# Antibody replacements against chloroplast translation initiation factor IF-1

The surface that this antibody Fv covered on chloroplastic translation initiation factor IF-1 was a patch of β-strands and neighbouring loops, with charged, polar and hydrophobic side chains close together. All structures and binding changes described here came from computation, not from experiment.

Target sequence: MKKQNLIEMEGIVTESLPNAMFRVSLDNGCQVLAHISGKIRRNYIRILPGDKVKVELSPYDLTKGRITYRLRMKTTNG

Starting antibody: VH: QVQLVESGGVVVQPGGSLRLSCAASGFTFSDSSMHWVRQAPGKGLEWVSLISSTGGSTHYSDSVKGRFTISRDNSKNSLYLQMNSLRTEDTALYYCAKFGGLKTPFNGFDAWGQGTLVTVSS VL: QSVLTQPPSASGTPGQRVTISCSGSSANIGANPVNWYQHLPGTAPKLLIYSNNKRPSGVPDRFSGSKSGTSASLAISGLQSEDEADYYCAALYINLFNVFGGGTKLTVL

The predicted pose of the binder on its target:
Amino acid sequence: MKKQNLIEMEGIVTESLPNAMFRVSLDNGCQVLAHISGKIRRNYIRILPGDKVKVELSPYDLTKGRITYRLRMKTTNG
Amino acid sequence: QVQLVESGGVVVQPGGSLRLSCAASGFTFSDSSMHWVRQAPGKGLEWVSLISSTGGSTHYSDSVKGRFTISRDNSKNSLYLQMNSLRTEDTALYYCAKFGGLKTPFNGFDAWGQGTLVTVSS
Amino acid sequence: QSVLTQPPSASGTPGQRVTISCSGSSANIGANPVNWYQHLPGTAPKLLIYSNNKRPSGVPDRFSGSKSGTSASLAISGLQSEDEADYYCAALYINLFNVFGGGTKLTVL
Repeated sequence: MKKQNLIEMEGIVTESLPNAMFRVSLDNGCQVLAHISGKIRRNYIRILPGDKVKVELSPYDLTKGRITYRLRMKTTNG
Repeated sequence: QVQLVESGGVVVQPGGSLRLSCAASGFTFSDSSMHWVRQAPGKGLEWVSLISSTGGSTHYSDSVKGRFTISRDNSKNSLYLQMNSLRTEDTALYYCAKFGGLKTPFNGFDAWGQGTLVTVSS
Repeated sequence: QSVLTQPPSASGTPGQRVTISCSGSSANIGANPVNWYQHLPGTAPKLLIYSNNKRPSGVPDRFSGSKSGTSASLAISGLQSEDEADYYCAALYINLFNVFGGGTKLTVL
């Protein structure tokens, strides 16, 4: 079976939503609804508004994605 | 003041290679995605490529995919476009463009350079 | 459709209102916000309208944008000689790729 090539984008988390969902504004200007990956969950990584993240886009719906890395925490988060 | 200055545009032969540069100042370069947009003579604007603020993600238009490589050096506030296997249809004025920051929700290219001219002809 | 269609030219006299149309499809304008750019030849392009109808600071309020369905429109009221420029609409296509309209050359008579 051929390995699937997933589209990855970077963006900033704009809103935390119920059920570990997040709204992310991507570098191309697209707004997506993203859930955290099992890697993020297993490592107890907390995702907050203002964090820079890497998102894998769903091949079935490019308005949805999966947060796979927290690239940079918001530096002014009190 | 935000400033973007492109350089490196010259006349090259088809099949040749060329590297464009863009020097950025007046903003936190590492916070912005950067793009190349081109304009062929007598034609409109065409988006070419983007690179994420960290450099970890890149995307290309179908017209250049596999031939062009976008890169950045955040320590030098510089954006690059490596162009290989050049074709006559790549002749254009190439603009460096900044995508708007998340603190100011300009969902578009809010700063542009003056462009650098690439001419591909035999 | 992956293409945004604009009239190639438009004209008006000082003081008039001119509109420039931008026609797309469900995959671009229908799904994504529209931006407008002003380009005076020999200078850098300038963001004129973002998110369909919003102006960056420094853009006069005589410039306005709108979107309906798969079409967008730029309106310029109180036309002035310095408005003579090329105007481009832009939107994301299939939520990934930026696409521009073909551009409209506005002549102020």

Residues are numbered sequentially along each chain. At the start, the heavy chain reached target Glu10, Asp27, Lys52 and Arg72, among others, while the light chain lay against target Asn28, Cys30 and Leu62. Each variant was made from, and compared with, the best design up to that point, called the parent sequence.

## 1. Heavy-chain S52R and light-chain L92Y

Heavy-chain Ser52, in CDR-H2, hydrogen-bonded to target Glu10, and light-chain Leu92, in CDR-L3, rested on target Asn28 and Cys30. Together, S52R and L92Y were predicted to destabilize the complex, and the parent sequence stayed. The variant could not be placed reliably on the target. Arginine might seem a natural partner for glutamate, but either enlarged side chain may have lacked room.

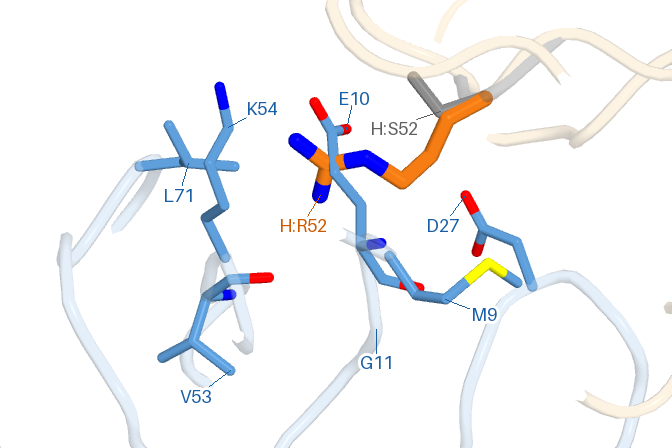
Heavy-chain S52R is laid onto the parent's pose near target Met9, Glu10 and Asp27, with the old side chain gray, the new one orange and the target blue. Throughout, dashed lines are the polar contacts of just the one model drawn; the text goes by what most predictions agree on, which may be fewer bonds.

## 2. Heavy-chain L102I

Leu102, in CDR-H3, made a hydrophobic contact with target Ile12. With L102I, predicted affinity was essentially unchanged, and leucine was retained. Isoleucine met Ile12 too, as might be expected of an isomer with similar bulk and hydrophobicity.

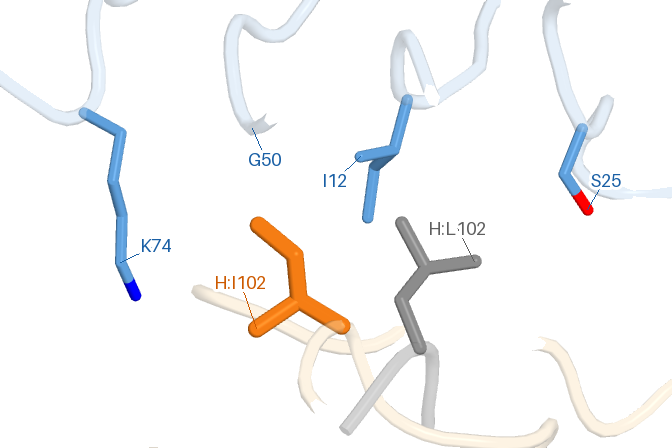
Heavy-chain L102I is shown with target Ile12, Ser25 and Gly50.

## 3. Heavy-chain H59F and light-chain L92S

Heavy-chain His59, in CDR-H2, lay against target Met9 and hydrogen-bonded to the Glu8 backbone. Light-chain Leu92 still covered target Asn28 and Cys30. Predicted binding was stronger with H59F and L92S, and this variant became the parent sequence.

Phe59 gave up the hydrogen bond but touched both Ile7 and Met9, nonpolar partners that suit a phenyl ring. Ser92 hydrogen-bonded to the Asn28 backbone. The antibody also shifted, bringing light-chain Asn32 onto target Cys30 and light-chain Pro33 onto target Gln31. This comparison could not divide the credit between the replacements.

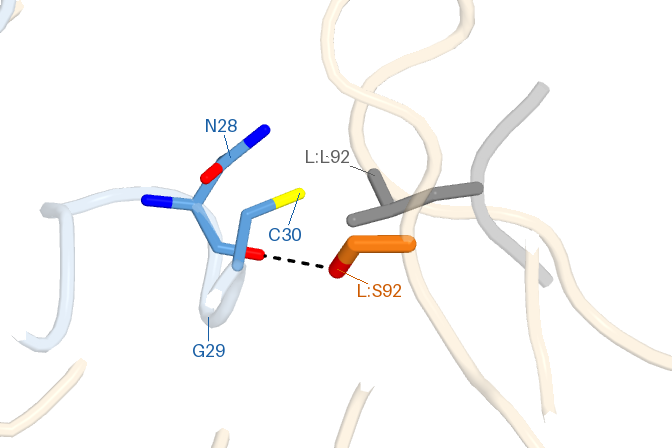
Light-chain L92S is shown beside target Asn28, Gly29 and Cys30.

## 4. Heavy-chain L102E

In the new parent sequence, Leu102 touched target Ile12, Lys52 and Arg72. L102E was expected neither to help nor to hurt, and was not adopted. Glutamate only grazed Ile12 and formed no salt bridge with the basic residues, while heavy-chain Asn107 gained a hydrogen bond to the target Gly29 backbone. Leucine's packing therefore seemed dispensable.

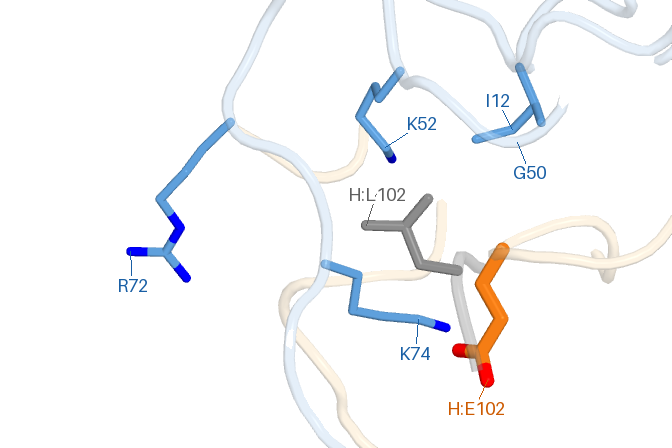
Heavy-chain L102E is shown among target Ile12, Lys52 and Arg72.

## 5. Light-chain P33S and S92E

Pro33, in CDR-L1, leaned on target Gln31, and Ser92 held the target Asn28 backbone. P33S with S92E was expected to reduce affinity sharply, so both were discarded. No dependable pose emerged. Losing proline may have loosened the loop, or glutamate may have been too long and charged for a site fitted by a small hydroxyl.

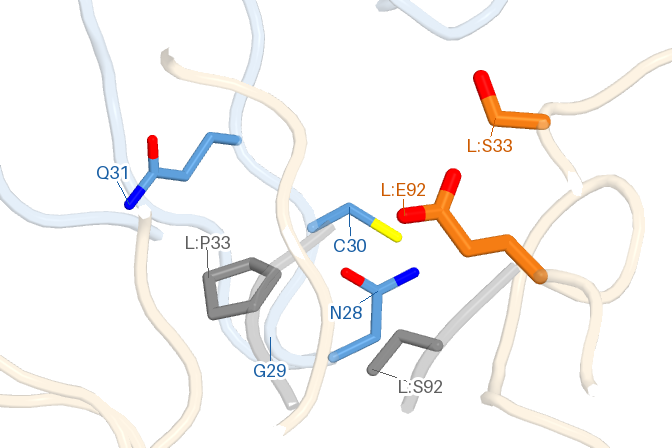
Light-chain S92E and P33S are shown with target Asn28, Gly29, Cys30 and Gln31.

## 6. Heavy-chain L102H

L102H put an imidazole ring in place of the leucine touching target Ile12, Lys52 and Arg72. Predicted affinity was lower, and leucine stayed. The binding mode became uncertain, leaving no contacts to interpret. Since isoleucine and glutamate had been tolerated, the rigid ring was a likelier problem than polarity.

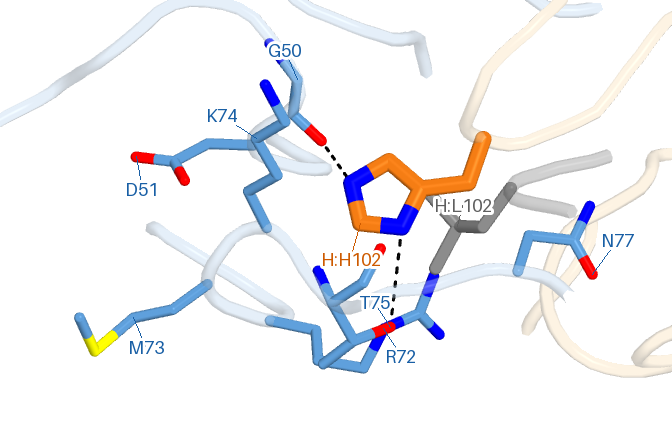
Heavy-chain L102H is shown near target Gly50, Asp51 and Arg72.

## 7. Heavy-chain S30Y and light-chain L96A

Heavy-chain Ser30, in CDR-H1, only brushed target Lys52 and Arg72, while light-chain Leu96, in CDR-L3, had no persistent target contact. S30Y and L96A were predicted to stabilize the complex, and both were carried forward.

Tyr30 lay against Arg72, the kind of partner that an aromatic ring suits. Ala96 still had no regular partner, although light-chain Ser92 now touched target Gly29, and heavy-chain Ser33 lost its hydrogen bond to the target Asp27 backbone. The gain could have come from tyrosine's reach, from a less crowded CDR-L3, or from both.

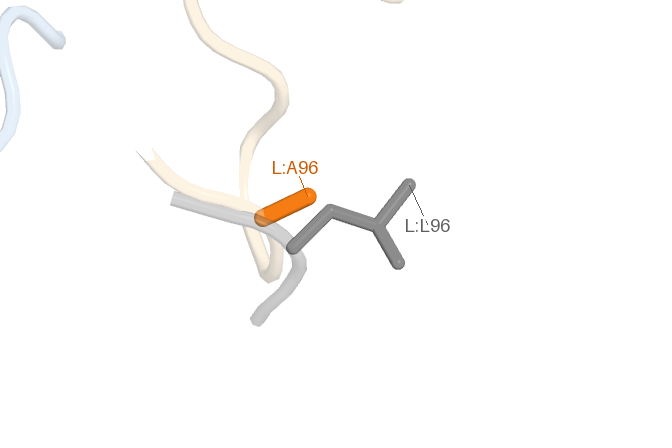
Light-chain L96A is shown with no target residue close enough to be drawn.

## 8. Heavy-chain S52K and N107L

Ser52 hydrogen-bonded to target Glu10, and Asn107, in CDR-H3, made a glancing contact with target Ser25. Predicted binding was much weaker for S52K with N107L, which left the parent sequence in place. The variant found no convincing pose. As with arginine, a long cation may not have fitted at position 52, although neither was tested alone, and leucine also removed an amide able to bond to the target backbone.

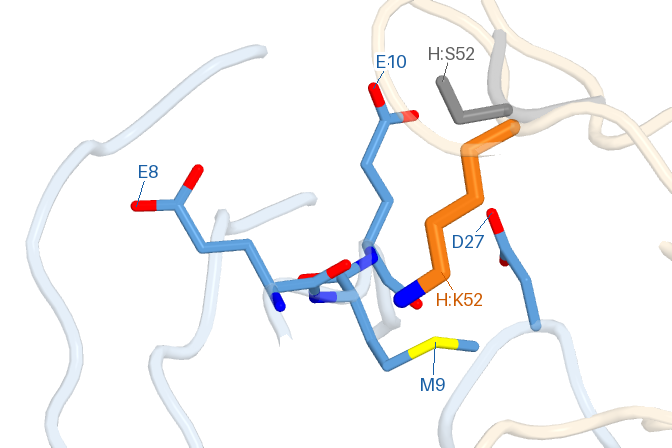
Heavy-chain S52K is laid onto the parent's pose near target Glu8, Met9, Glu10 and Asp27.

## 9. Heavy-chain F59H

Phe59 covered target Ile7 and Met9, and F59H restored the starting residue. This replacement was expected to hurt, so phenylalanine remained. Histidine kept Met9 but lost Ile7, and hydrogen bonds from heavy-chain Ser53 and Thr54 to target Glu10 were lost as well. Here position 59 was isolated: the larger, less polar ring probably seated CDR-H2 better along this stretch of the target.

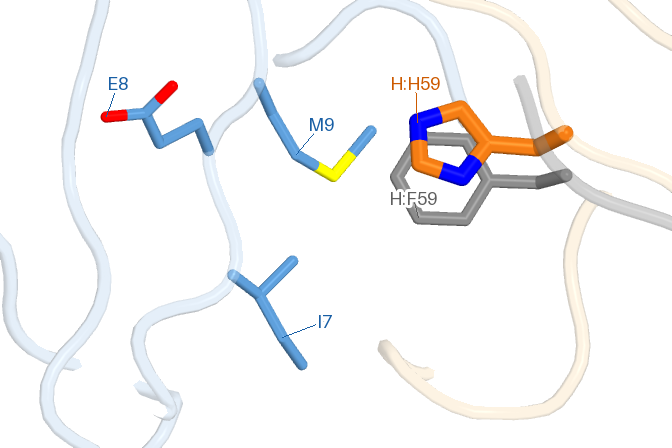
Heavy-chain F59H is shown beside target Ile7, Glu8 and Met9.

## 10. Heavy-chain T54Y and light-chain N32Y

Heavy-chain Thr54 bonded to target Glu10 through both side chain and backbone. Light-chain Asn32 touched target Cys30 and hydrogen-bonded to the Gln31 backbone. T54Y and N32Y were predicted to destabilize the complex severely and were dropped. No trustworthy arrangement was found. Tyrosine carries its hydroxyl far from the main chain, so it probably could not reproduce these short-range bonds.

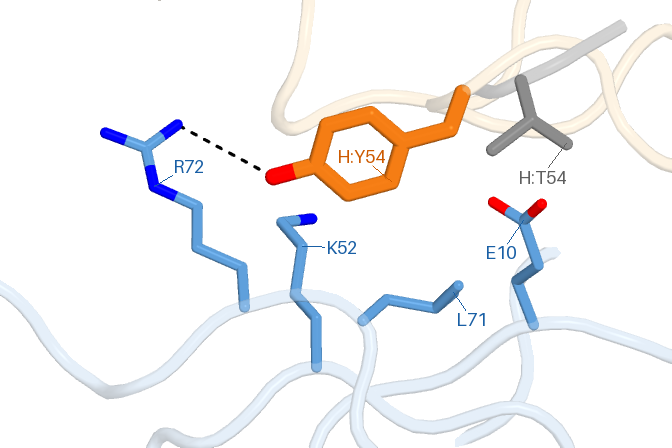
Heavy-chain T54Y is shown with target Glu10, Lys52 and Arg72.

## 11. Light-chain N32S and F97I

Asn32 lay at target Cys30 and Gln31, while Phe97, in CDR-L3, pressed against target Asn28. With N32S and F97I, predicted affinity was far lower, and the parent sequence stood. The antibody's position was again unresolved. Both replacements reduced side-chain size and may have left gaps against this segment. Asn32 had now been both enlarged and shortened without success, though always alongside another change.

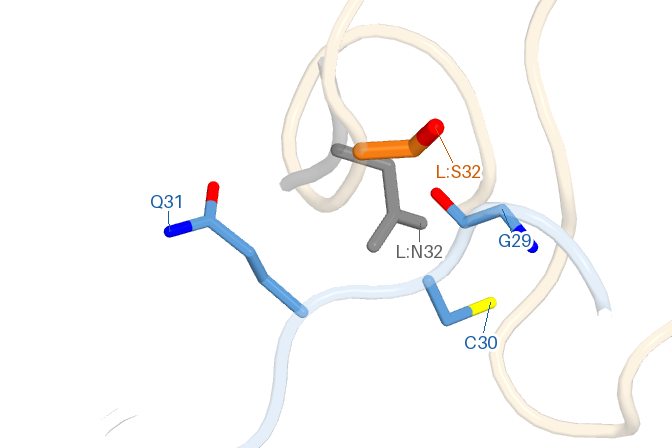
Light-chain N32S is laid onto the parent's pose beside target Gly29, Cys30 and Gln31.

## 12. Heavy-chain D31E and L102F

Asp31, in CDR-H1, formed a salt bridge with target Arg72, and Leu102 touched target Lys52 and Arg72. D31E plus L102F was expected to reduce affinity and was set aside.

Glu31 kept the charge but lost the salt bridge, bonding to Lys52 through its backbone instead. Phe102 moved onto target Ile12, which heavy-chain Phe106 no longer touched. The lost bridge may have mattered, or a ring may again have been awkward at position 102.

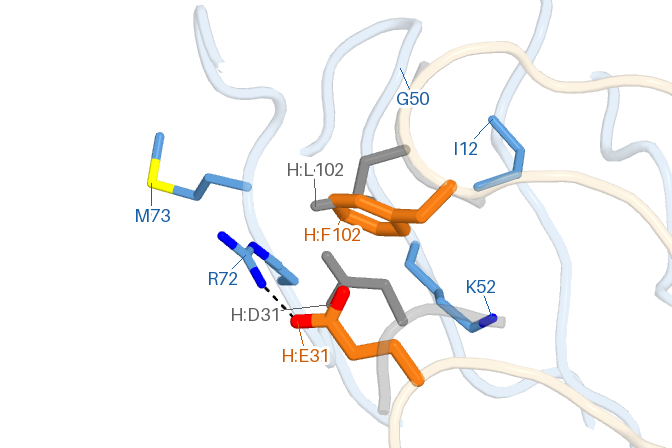
Heavy-chain L102F and D31E are shown with target Ile12, Lys52 and Arg72.

## 13. Heavy-chain F99D

Phe99, in CDR-H3, sat against target Asp27. F99D was expected to enhance affinity greatly, and it became part of the parent sequence.

Asp99 itself hardly reached Asp27, but the antibody repositioned. Heavy-chain Leu50 came onto Asp27, and heavy-chain Phe59 onto target Gln4 and Leu6, while some CDR-H2 contacts with target Glu10 disappeared. Removing the bulky ring may have allowed a better overall fit. The contacts did not explain why an acid was acceptable near another acid.

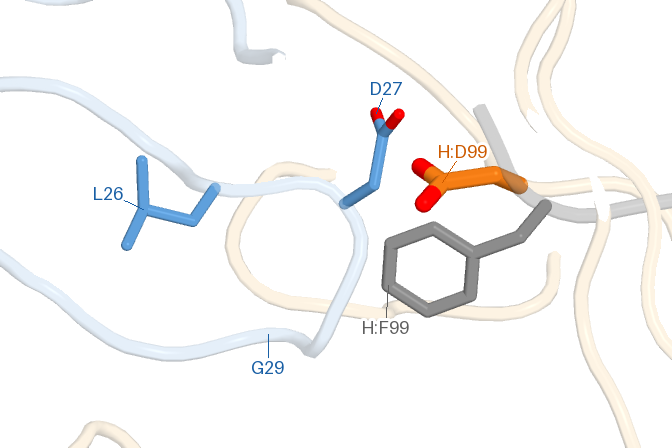
Heavy-chain F99D is shown near target Leu26, Asp27 and Gly29.

## 14. Heavy-chain S57F and light-chain P33I

Heavy-chain Ser57, in CDR-H2, skimmed target Glu10, and light-chain Pro33 now only grazed target Gln31. S57F and P33I were expected to hurt substantially, and neither was kept.

Phe57 spread across target Glu8, Met9 and Glu10, while Ile33 remained marginal. The pose moved, separating heavy-chain Leu50 from target Asp27 and heavy-chain Phe59 from target Gln4 and Leu6. The added local packing apparently came at the expense of a better arrangement.

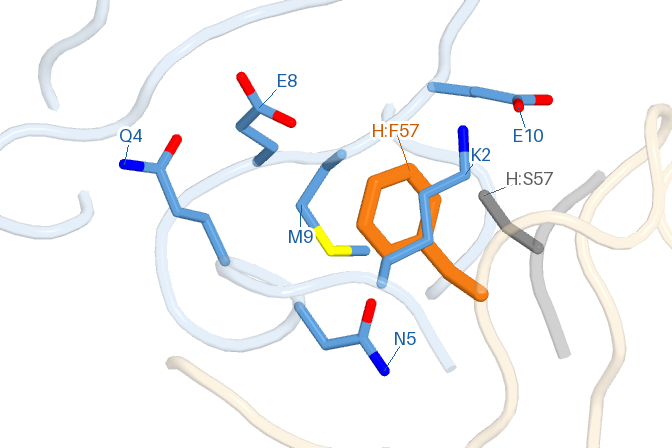
Heavy-chain S57F is shown with target Gln4, Glu8, Met9 and Glu10.

## 15. Heavy-chain D31Y and K103Y

Asp31 now bonded through its backbone to target Lys52, whereas Lys103, in CDR-H3, had no consistent partner. Predicted binding was far weaker with D31Y and K103Y, so the parent sequence was retained. No pose was reliable enough to reveal the cause. Tyr31 may have added unwelcome bulk or removed a useful negative charge near the target's basic residues, but Tyr103 could also have been responsible.

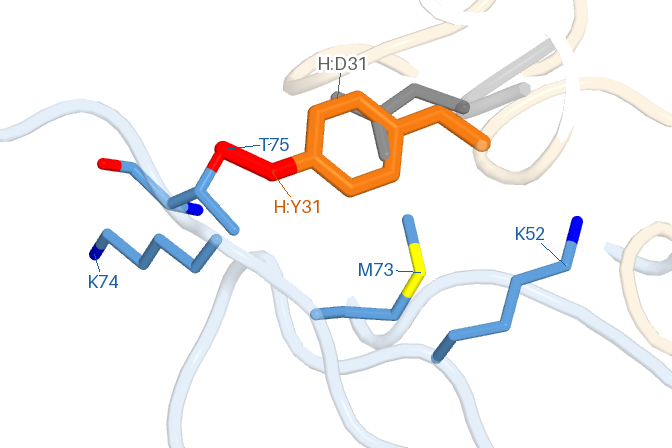
Heavy-chain D31Y is shown near target Lys52, Met73 and Lys74.

## 16. Heavy-chain S57R and light-chain Y93R

Heavy-chain Ser57 lightly touched target Glu10, as light-chain Tyr93, in CDR-L3, did target Cys30. The pair S57R and Y93R was predicted to destabilize the complex and was not adopted.

Arg57 lay against Glu10 without a salt bridge, and Arg93 stayed peripheral. Heavy-chain Phe59 again lost target Gln4 and Leu6, and the heavy-chain Tyr60 backbone lost its bond to Gln4. Both variants with a large residue at position 57 had disrupted this region, suggesting that bulk there was costly.

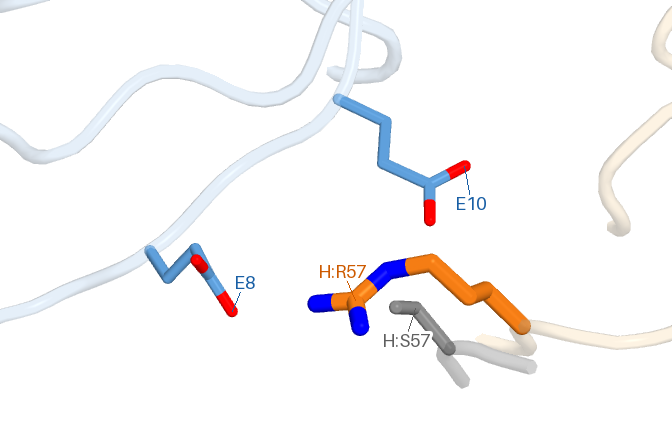
Heavy-chain S57R is shown beside target Glu8 and Glu10.

## The best design and what the predictions favor

Variant 13 was the best overall, combining heavy-chain S30Y, H59F and F99D with light-chain L92S and L96A. Its predicted affinity was much higher than at the start, and its interface was modelled with confidence.

Final antibody: VH: QVQLVESGGVVVQPGGSLRLSCAASGFTFYDSSMHWVRQAPGKGLEWVSLISSTGGSTFYSDSVKGRFTISRDNSKNSLYLQMNSLRTEDTALYYCAKDGGLKTPFNGFDAWGQGTLVTVSS VL: QSVLTQPPSASGTPGQRVTISCSGSSANIGANPVNWYQHLPGTAPKLLIYSNNKRPSGVPDRFSGSKSGTSASLAISGLQSEDEADYYCAASYINAFNVFGGGTKLTVL

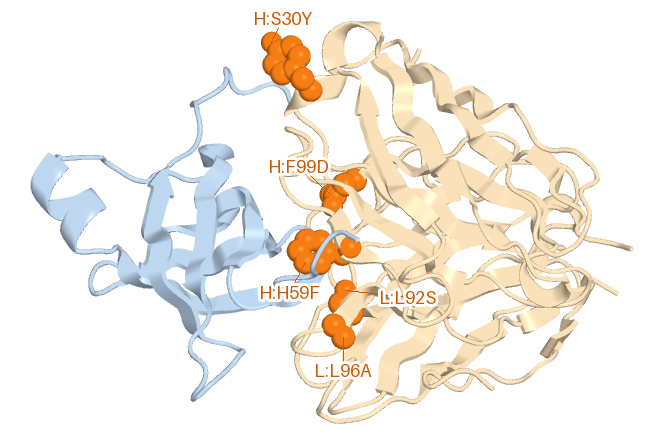
The final complex is shown with the target pale blue, the antibody pale orange and side chains that differ from the start as orange spheres.

The centre of the final interface was the target segment from Asp27 to Gln31. Heavy-chain Asn107 and light-chain Asn32 and Ser92 hydrogen-bonded to its backbone, and the light-chain Ala96 backbone bonded to target Asn28. Heavy-chain Leu50 and Phe106 and light-chain Phe97 packed along it, with Phe106 also covering target Arg23 and Ser25. The predictions favored this mix of compact polar groups and surrounding hydrophobic side chains.

The clearest single-position preferences were phenylalanine over histidine at heavy-chain 59, finally facing target Gln4, Leu6 and Met9, and aspartate over phenylalanine at heavy-chain 99. Heavy-chain 102 accepted side chains without rings, whether hydrophobic or acidic.

Less certainly, because the replacements came in pairs, the predictions favored keeping heavy-chain Asp31 and light-chain Pro33, and avoiding bulk at heavy-chain 52, 54 and 57 and light-chain 92. No variant that placed a long positive side chain near target Glu10 improved predicted binding, so fit appeared to matter more there than opposite charge.